The target is an archaeal transcriptional regulator of the ArsR family.

Target sequence: MSRCSKENLEKIKANILRIIYDESPKAISALEIANIEVRDKEFVLKLLREMEMSNLVKNVTNKFSRKSYWAMTDQTYNKYKELL

Starting minibinder sequence: QRRRRDEDDEEARRMQRRVLRLLENAGSDGDLVIIIFILIILIQQIPDQGASSAASRRLIRRLRELIEELRAALA

Co-folded model of the target and the binder:
């Protein structure tokens, strides 16, 4: 059960990363990601922060924006595009 | 039929070579983490139901094995 739970979280993170790639070069908000995944926004934010710590994504929020905005890091984008 | 299997096997080998090239160029543990998540995405995109080829199923298995090897290397 716990192994399946961890594997599910990784699949959700992978789906988030794919969504962010598809929006590139435009950044996408955590709210939009949550609506696409049909998940709670605070849950998606938690995952995005974990992914930021792993250098998968970066927070690119304008200081005047009420919404957080996210994009792939250059390192992730270049590796992902190379495999396409 | 034989030609199609040879083409599927060749496609799988090309994907494996691309993945190995990324690993050869990885400069840090952070690069390995990124590669793991990209592999998870790739596995989800490979058809493995219905008429999917044996080559596709073998590729998925090898990519999963590679993910586990990378996780072990990061531990």
């Amino acid at each position: 059960m716990s192994r399946c739970s961890k594997e599910n979280l990784e699949k959700i993170k992978a789906n988030i990363l794919r969504i962010i790639y598809d929006e590139s070069p435009k950044a996408i908000s955590a709210l939009e990601i949550a609506n696409i995944e049909v998940r709670d926004k605070e849950f998606v934010l938690k995952l995005l922060r974990e992914m930021e710590m792993s250098n998968l994504v970066k927070n690119v929020t304008n200081k005047f924006s009420r919404k957080s905005y996210w994009a792939m890091t250059d390192q992730t984008y270049n590796k992902y595009k190379e495999l396409l | 039929q034989r030609r199609r299997r040879d083409e599927d096997d060749e496609e799988a080998r090309r994907m494996q070579r691309r993945v190995l090239r990324l690993l050869e160029n990885a400069g840090s543990d952070g690069d390995l983490v990124i590669i793991i998540f990209i592999l998870i995405i790739l596995i989800q995109q490979i058809p493995d139901q219905g008429a999917s080829s044996a080559a596709s199923r073998r590729l998925i298995r090898r990519l999963r094995e590679l993910i586990e090897e990378l996780r072990a290397a990061l531990a």

Every structure and binding outcome here comes from computation, not experiment.

Q: What happens when the binder changes leucine 22 to phenylalanine, aspartate 31 to asparagine and isoleucine 34 to leucine?

A: The variant ranks lower, so the starting design remains the parent, the design on which substitutions are made. Leu22 in helix 1 and Asp31 and Ile34 in helix 2 all meet target Lys79, Asp31 through a salt bridge that neutral asparagine cannot form. The variant has no reliable pose, leaving the cause uncertain.

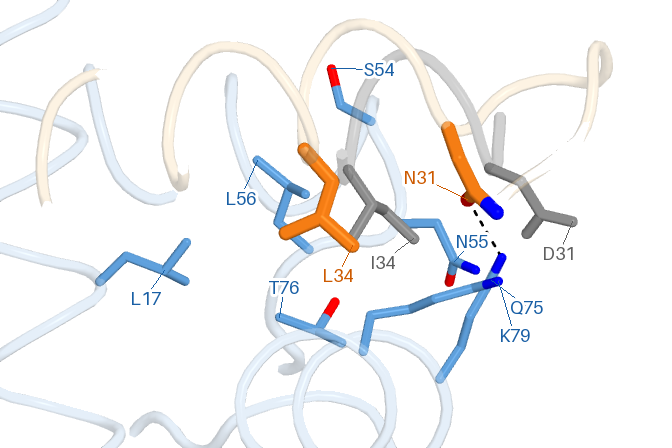
Binder substitutions isoleucine 34 to leucine and aspartate 31 to asparagine near target Leu56, Thr76 and Lys79, with old side chains gray, new ones orange and target residues blue. The close-ups each come from a single predicted structure, whose polar contacts are dashed; the description keeps to bonds found in a majority of the models.

Q: What about arginine 18 to tryptophan in helix 1, with glutamine 45 to valine in helix 2?

A: The pair is predicted to be very damaging and is dropped. Binder Arg18 only grazes the target's last residues, Glu82 to Leu84, while Gln45 brushes target Arg18 and Tyr80. Both peripheral positions become more hydrophobic, but without a dependable pose, contacts cannot explain the loss.

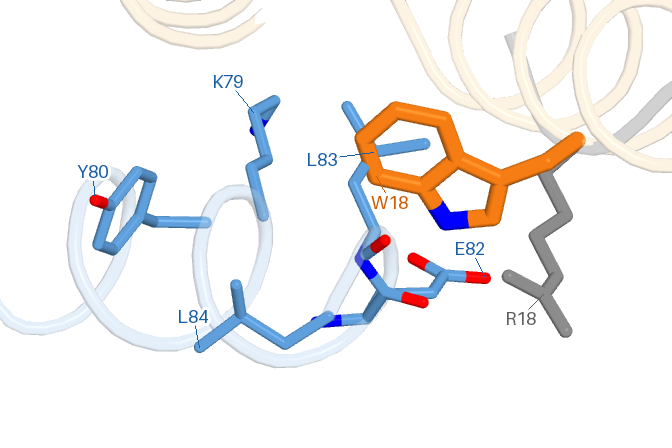
Arginine 18 to tryptophan, laid onto the parent's pose, near target Glu82, Leu83 and Leu84.

Q: How does helix 2 respond to isoleucine 35 to tryptophan and phenylalanine 37 to tryptophan?

A: This variant comes out far behind in the prediction. In the parent, which stays, Ile35 rests on target Lys79, and Phe37 lies against target Glu10, Lys13 and Leu56. Tryptophan may be too bulky at either site, though the variant cannot be placed with confidence.

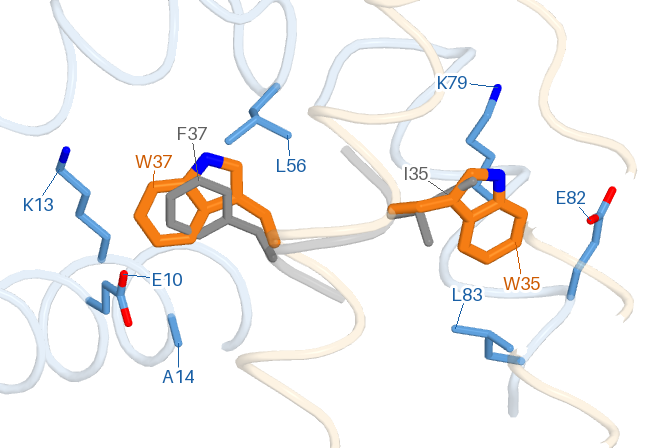
Phenylalanine 37 and isoleucine 35 to tryptophan, with target Glu10, Lys13, Leu56 and Lys79.

Q: What follows from arginine 18 to isoleucine, phenylalanine 37 to leucine and isoleucine 38 to valine?

A: The modelled interaction gets much weaker, and the parent stands. The substitutions remove a charge from helix 1, take away the Phe37 ring and shorten the side chain lying against target Lys79, Tyr80 and Leu83. Poorer packing along helix 2 is plausible, but no trustworthy pose confirms it.

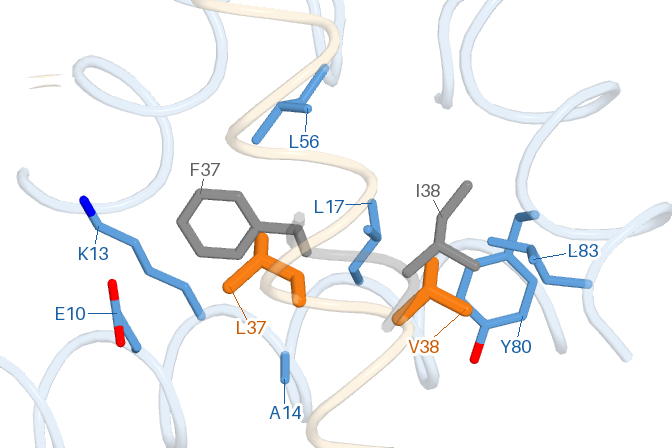
Phenylalanine 37 to leucine and isoleucine 38 to valine, with target Lys13, Leu56, Tyr80 and Leu83.

Q: How does leucine 22 to phenylalanine fare alone?

A: It ranks lower and is not kept. The ring retains leucine's contacts with target Lys79 and Leu83 and adds Glu82, but binder Ile35 loses touch with Lys79. A larger side chain on helix 1 may disturb how neighboring helix 2 sits on the target.

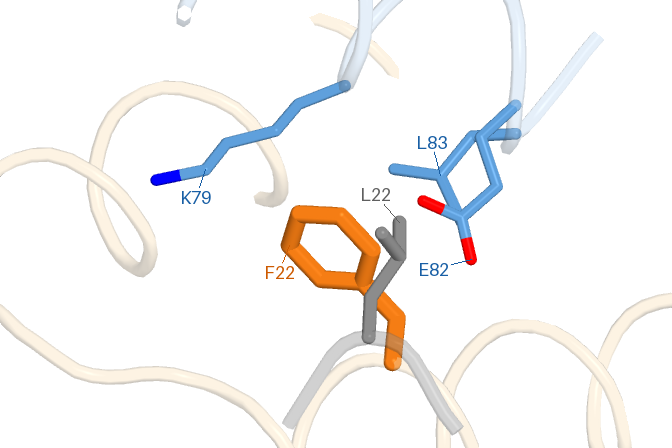
Leucine 22 to phenylalanine beside target Lys79, Glu82 and Leu83.

Q: What do isoleucine 41 to asparagine and glutamine 44 to asparagine do in helix 2?

A: They are computed to be favorable, and the variant becomes the parent. Ile41 sat against target Ala14, Leu17 and Tyr80; Asn41 keeps Ala14 and hydrogen bonds to target Asn15 and Arg18. Asn44 also bonds to Asn15, which the longer glutamine only skimmed. Short amides appear to suit this polar stretch of the target's helix, though neither substitution can be credited alone.

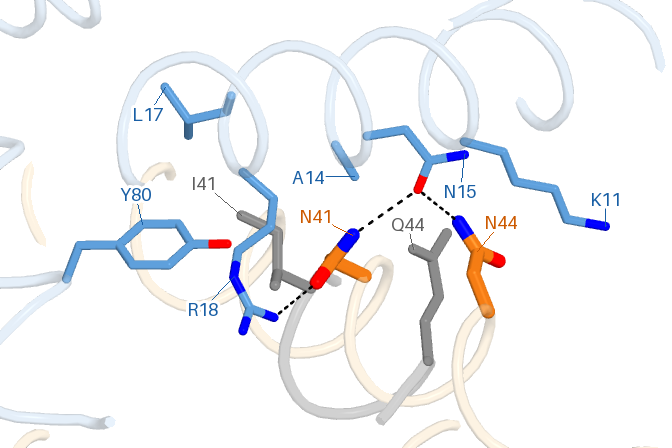
Isoleucine 41 and glutamine 44 to asparagine, with target Ala14, Asn15, Arg18 and Tyr80.

Q: What comes of aspartate 31 to glycine with valine 33 to histidine?

A: The variant falls behind in the prediction and is set aside. Glycine, early in helix 2, gives up the salt bridge to target Lys79 and a hydrogen bond to Gln75. Whereas Val33 grazed target Leu56, His33 bonds to target Arg18 and touches Tyr80 in a different pose. The lost aspartate may have helped orient the binder.

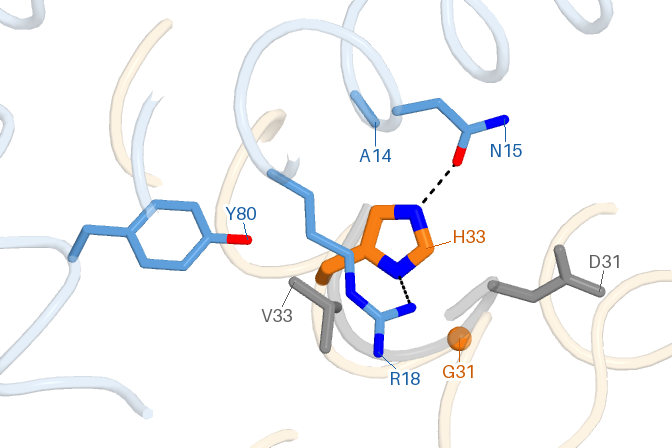
Valine 33 to histidine and aspartate 31 to glycine, with the old binder laid onto the new pose near target Arg18 and Tyr80.

Q: And phenylalanine 37 to leucine with glutamine 45 to alanine?

A: This pair ranks far lower and is discarded. Leu37 keeps most of the ring's partners but loses target Ala14, and position 45 has no lasting contact in either form. Binder Asn41 and Asn44 lose their hydrogen bonds to target Asn15, and Asn41 trades target Arg18 for Tyr80, suggesting an effect that spreads along helix 2.

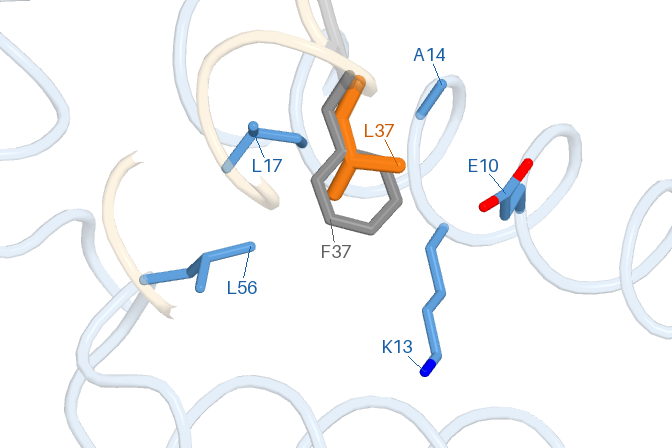
Phenylalanine 37 to leucine among target Glu10, Lys13, Ala14, Leu17 and Leu56.

Q: What is the effect of leucine 39 to phenylalanine?

A: It is predicted to be advantageous and is carried forward. Neither side chain at this helix 2 position steadily touches the target here, and binder Ile38 loses contact with target Leu83. The contacts do not explain the gain.

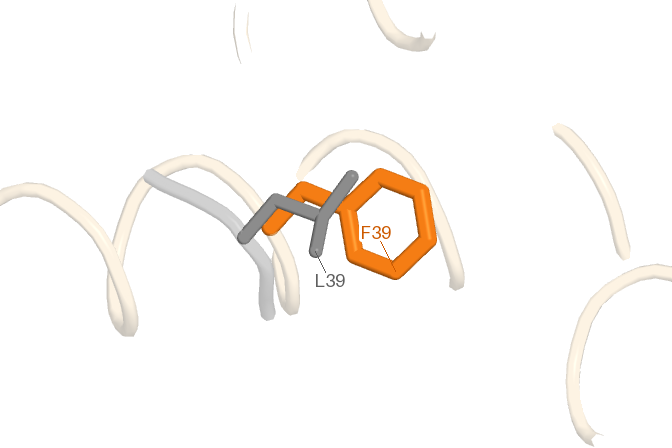
Leucine 39 to phenylalanine, with no target residue close enough to draw.

Q: How does phenylalanine 37 to leucine do by itself?

A: It is computed to be highly unfavorable, so Phe37 stays. Leucine keeps target Lys13 and Ala14 and gains Leu17, but gives up Glu10 and Leu56. Elsewhere, the binder gains hydrogen bonds to the target's tail and loses those to Gln75 and Lys79. Hydrophobicity alone seems insufficient: a flat ring may span this surface better than a branched chain.

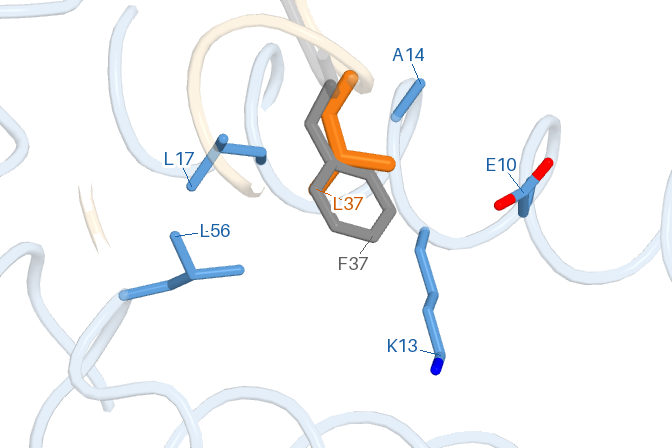
Phenylalanine 37 to leucine beside target Glu10, Lys13, Leu17 and Leu56.

Q: What if helix 2 combines glycine 30 to aspartate, phenylalanine 37 to leucine, isoleucine 38 to leucine and leucine 42 to valine?

A: The modelled interaction gets far weaker, and nothing is kept. Asp30 reaches target Ser54 and Asn55, Leu37 adds Leu17, Leu38 adds Leu83, and Val42 retains Leu83. Hydrogen bonds to target Gln75 and Lys79 again disappear. Leu37 is the likeliest cause, given its effect alone, but the others may contribute.

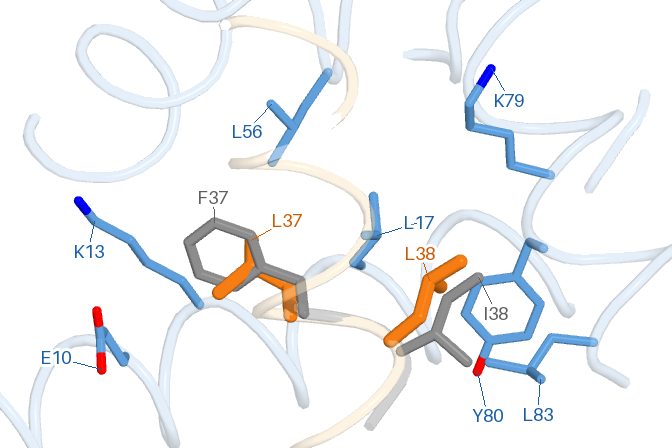
Phenylalanine 37 and isoleucine 38 to leucine, with target Lys13, Leu56, Tyr80 and Leu83.

Q: Where do arginine 18 to asparagine, isoleucine 35 to leucine and glutamine 45 to alanine leave the design?

A: It comes out ahead in the prediction and becomes the parent. Where binder Arg18 only brushed target Leu83, Asn18 rests on it and hydrogen bonds to the backbone of Glu82 and Leu83. Binder Arg14 also bonds to the backbone of target Leu84. This hold on the tail may outweigh the losses: Leu35 scarcely reaches target Lys79, Ala45 drops glutamine's bond to target Arg18, and bonds to target Gln75 and Lys79 vanish elsewhere.

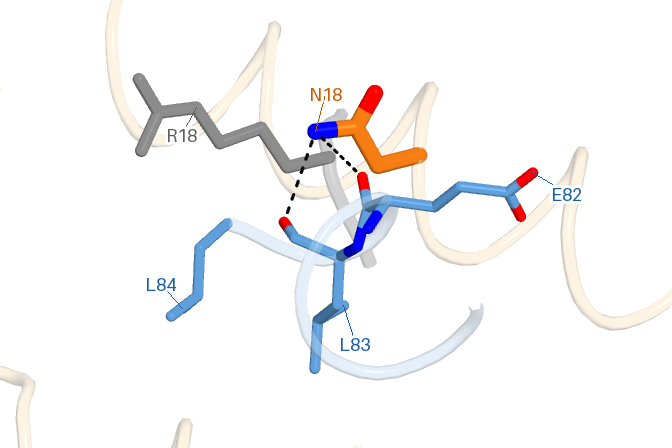
Arginine 18 to asparagine beside target Glu82, Leu83 and Leu84.

Q: What does isoleucine 40 to glutamine do?

A: It ranks much lower and is dropped. Both side chains reach from helix 2 to target Ala14, and although binder Val33 loses target Leu56, the contacts say little about so large a fall. Alanine's methyl group offers an amide no hydrogen bond, so burying glutamine there may be costly.

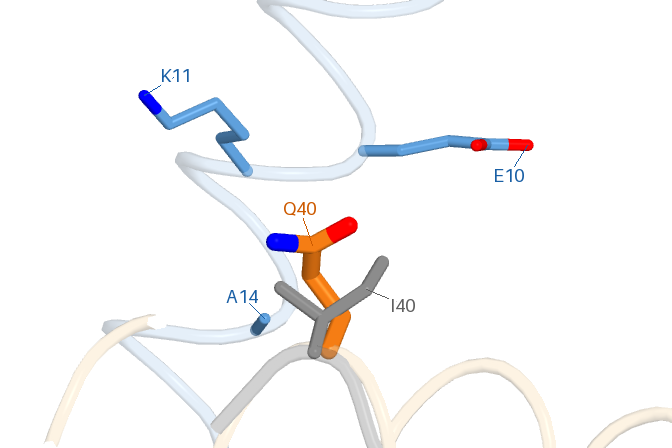
Isoleucine 40 to glutamine near target Glu10, Lys11 and Ala14.

Q: How about valine 19 to alanine, glycine 30 to glutamate, asparagine 41 to alanine and proline 47 to glutamate?

A: The modelled interaction gets stronger, and all are kept. Ala41 still touches target Ala14 and Tyr80, without asparagine's hydrogen bonds to them. Binder Asn44 now bonds to target Asn15 and the Lys11 backbone, and Ile40 gains Lys11, perhaps because a smaller residue lets helix 2 settle. Glu30 newly meets target Asn55. Position 19 in helix 1 still only grazes target Leu83, and position 47 has no steady contact, though removing proline may stabilize helix 2. Individual contributions remain unresolved.

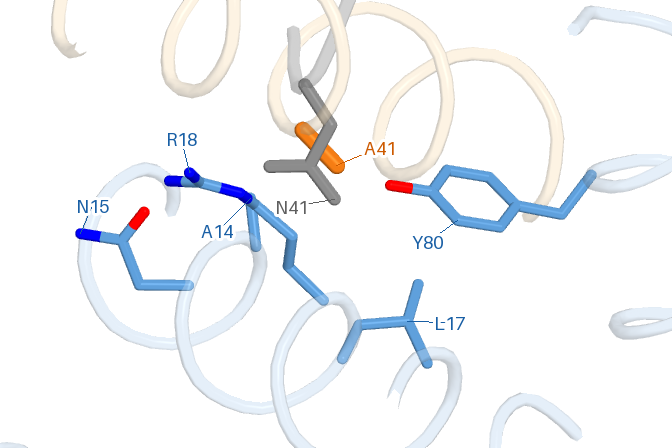
Asparagine 41 to alanine near target Ala14, Asn15 and Tyr80.

Q: What results from isoleucine 34 to asparagine, leucine 42 to lysine, glutamate 68 to aspartate and arginine 71 to alanine?

A: The set is predicted to be severely damaging, so the parent stays. Asn34 keeps target Leu56 and bonds to the Ser54 backbone, but abandons Gln75, Thr76 and Lys79. Lys42 brings a charge beside hydrophobic target Leu83 and Leu84. In helix 3, the salt bridges from Glu68 to target Arg3 and from Arg71 to target Glu7 and Glu10 disappear, as do some like-charge approaches. Both lost packing and lost charge pairing could contribute.

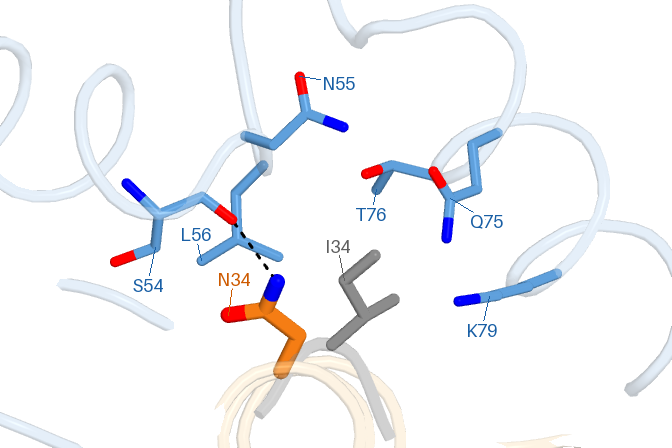
Isoleucine 34 to asparagine among target Ser54, Leu56, Thr76 and Lys79.

Q: How do arginine 21 to lysine, phenylalanine 37 to histidine and isoleucine 40 to valine compare with the parent?

A: They are predicted to be tolerated, ranking about level, and are not adopted. His37 keeps target Lys13 and Leu56 while losing Glu10, and Val40 preserves the contacts with target Lys11 and Ala14. Position 21 in helix 1 skims target Glu82 either way. This fits a preference for a modest ring at 37 and a nonpolar side chain at 40.

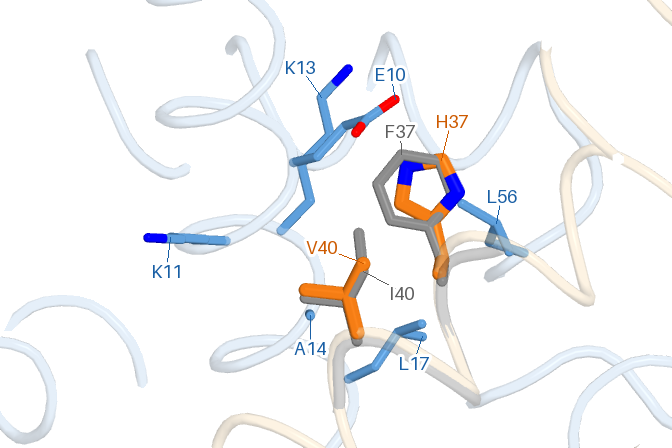
Phenylalanine 37 to histidine and isoleucine 40 to valine, with target Lys11, Lys13, Ala14 and Leu56.

Q: What happens with arginine 14 to glutamate in helix 1?

A: The substitution is computed to be roughly neutral, and the parent is retained. Binder Arg14 by now only brushes target Leu84, and glutamate makes no lasting contact. The position is probably too peripheral for its charge to matter much.

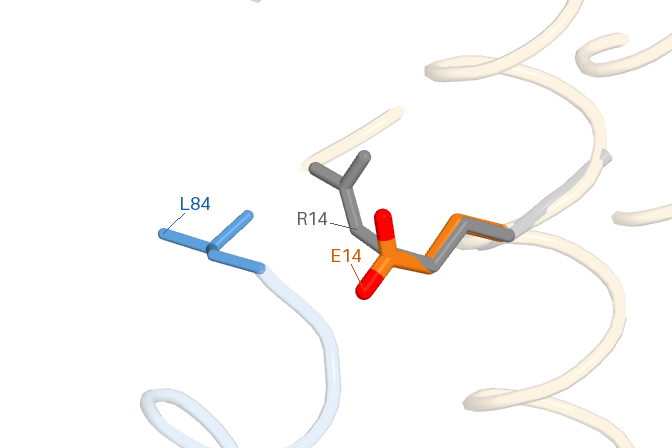
Arginine 14 to glutamate near target Leu84.

Q: What about aspartate 31 to glutamate with leucine 32 to lysine?

A: The variant ranks about the same and is not taken forward. Glu31 loses the hydrogen bond to target Gln75 but keeps the salt bridge with Lys79, suggesting that charge matters more here than length. Its helix 2 neighbor at 32 has no steady target contact before or after.

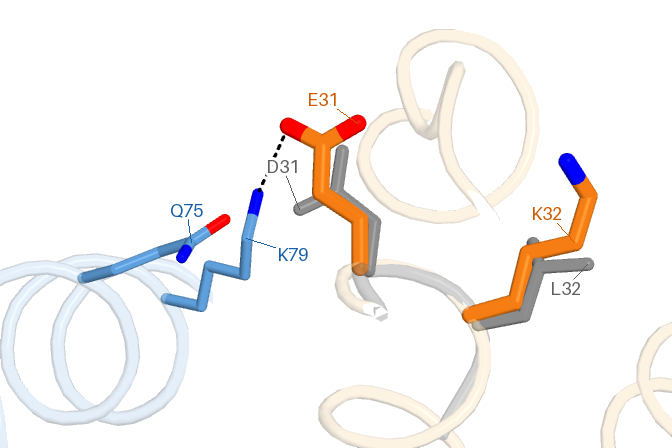
Aspartate 31 to glutamate and leucine 32 to lysine, with target Gln75 and Lys79.

Q: Which design ranks highest overall?

A: The last parent does, ranking far above the start with a confidently predicted interface. It carries Asn18, Ala19, Glu30, Leu35, Phe39, Ala41, Asn44, Ala45 and Glu47.

Final sequence: QRRRRDEDDEEARRMQRNALRLLENAGSDEDLVILIFIFIALINAIEDQGASSAASRRLIRRLRELIEELRAALA

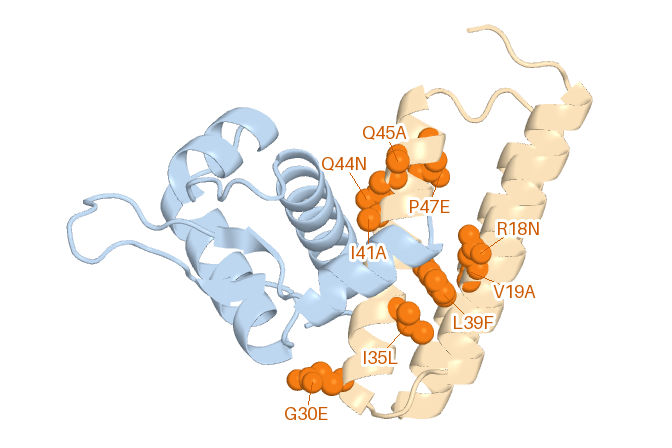
The final complex, with the target pale blue, the binder pale orange and side chains that differ from the start as orange spheres.

Q: What does this target want from a binder?

A: The predictions favor a largely nonpolar face on helix 2. Binder Ile34, Ile38 and Leu42, joined by Leu22 from helix 1, cover the target surface around Leu56, Lys79, Tyr80 and Leu83. Position 37 appears to need a modest flat ring against target Lys13 and Leu56, position 40 a nonpolar side chain over target Ala14, and alanine suffices at 41.

Around that face, the best-ranked design places polar partners: Asn18 at the backbone of the target's tail, Asn44 at target Asn15, and an acid at 31 for target Lys79. Binder Asp48 pairs with target Arg18, Glu68 with Arg3, and Arg71 with Glu7 and Glu10, though none of these is tested alone.

The predictions argue most clearly against leucine at 37 and glutamine at 40, and less strongly against phenylalanine at 22. Combined substitutions also caution against tryptophan at 18, 35 or 37, polar residues at 34 and 42, and removing the salt bridges.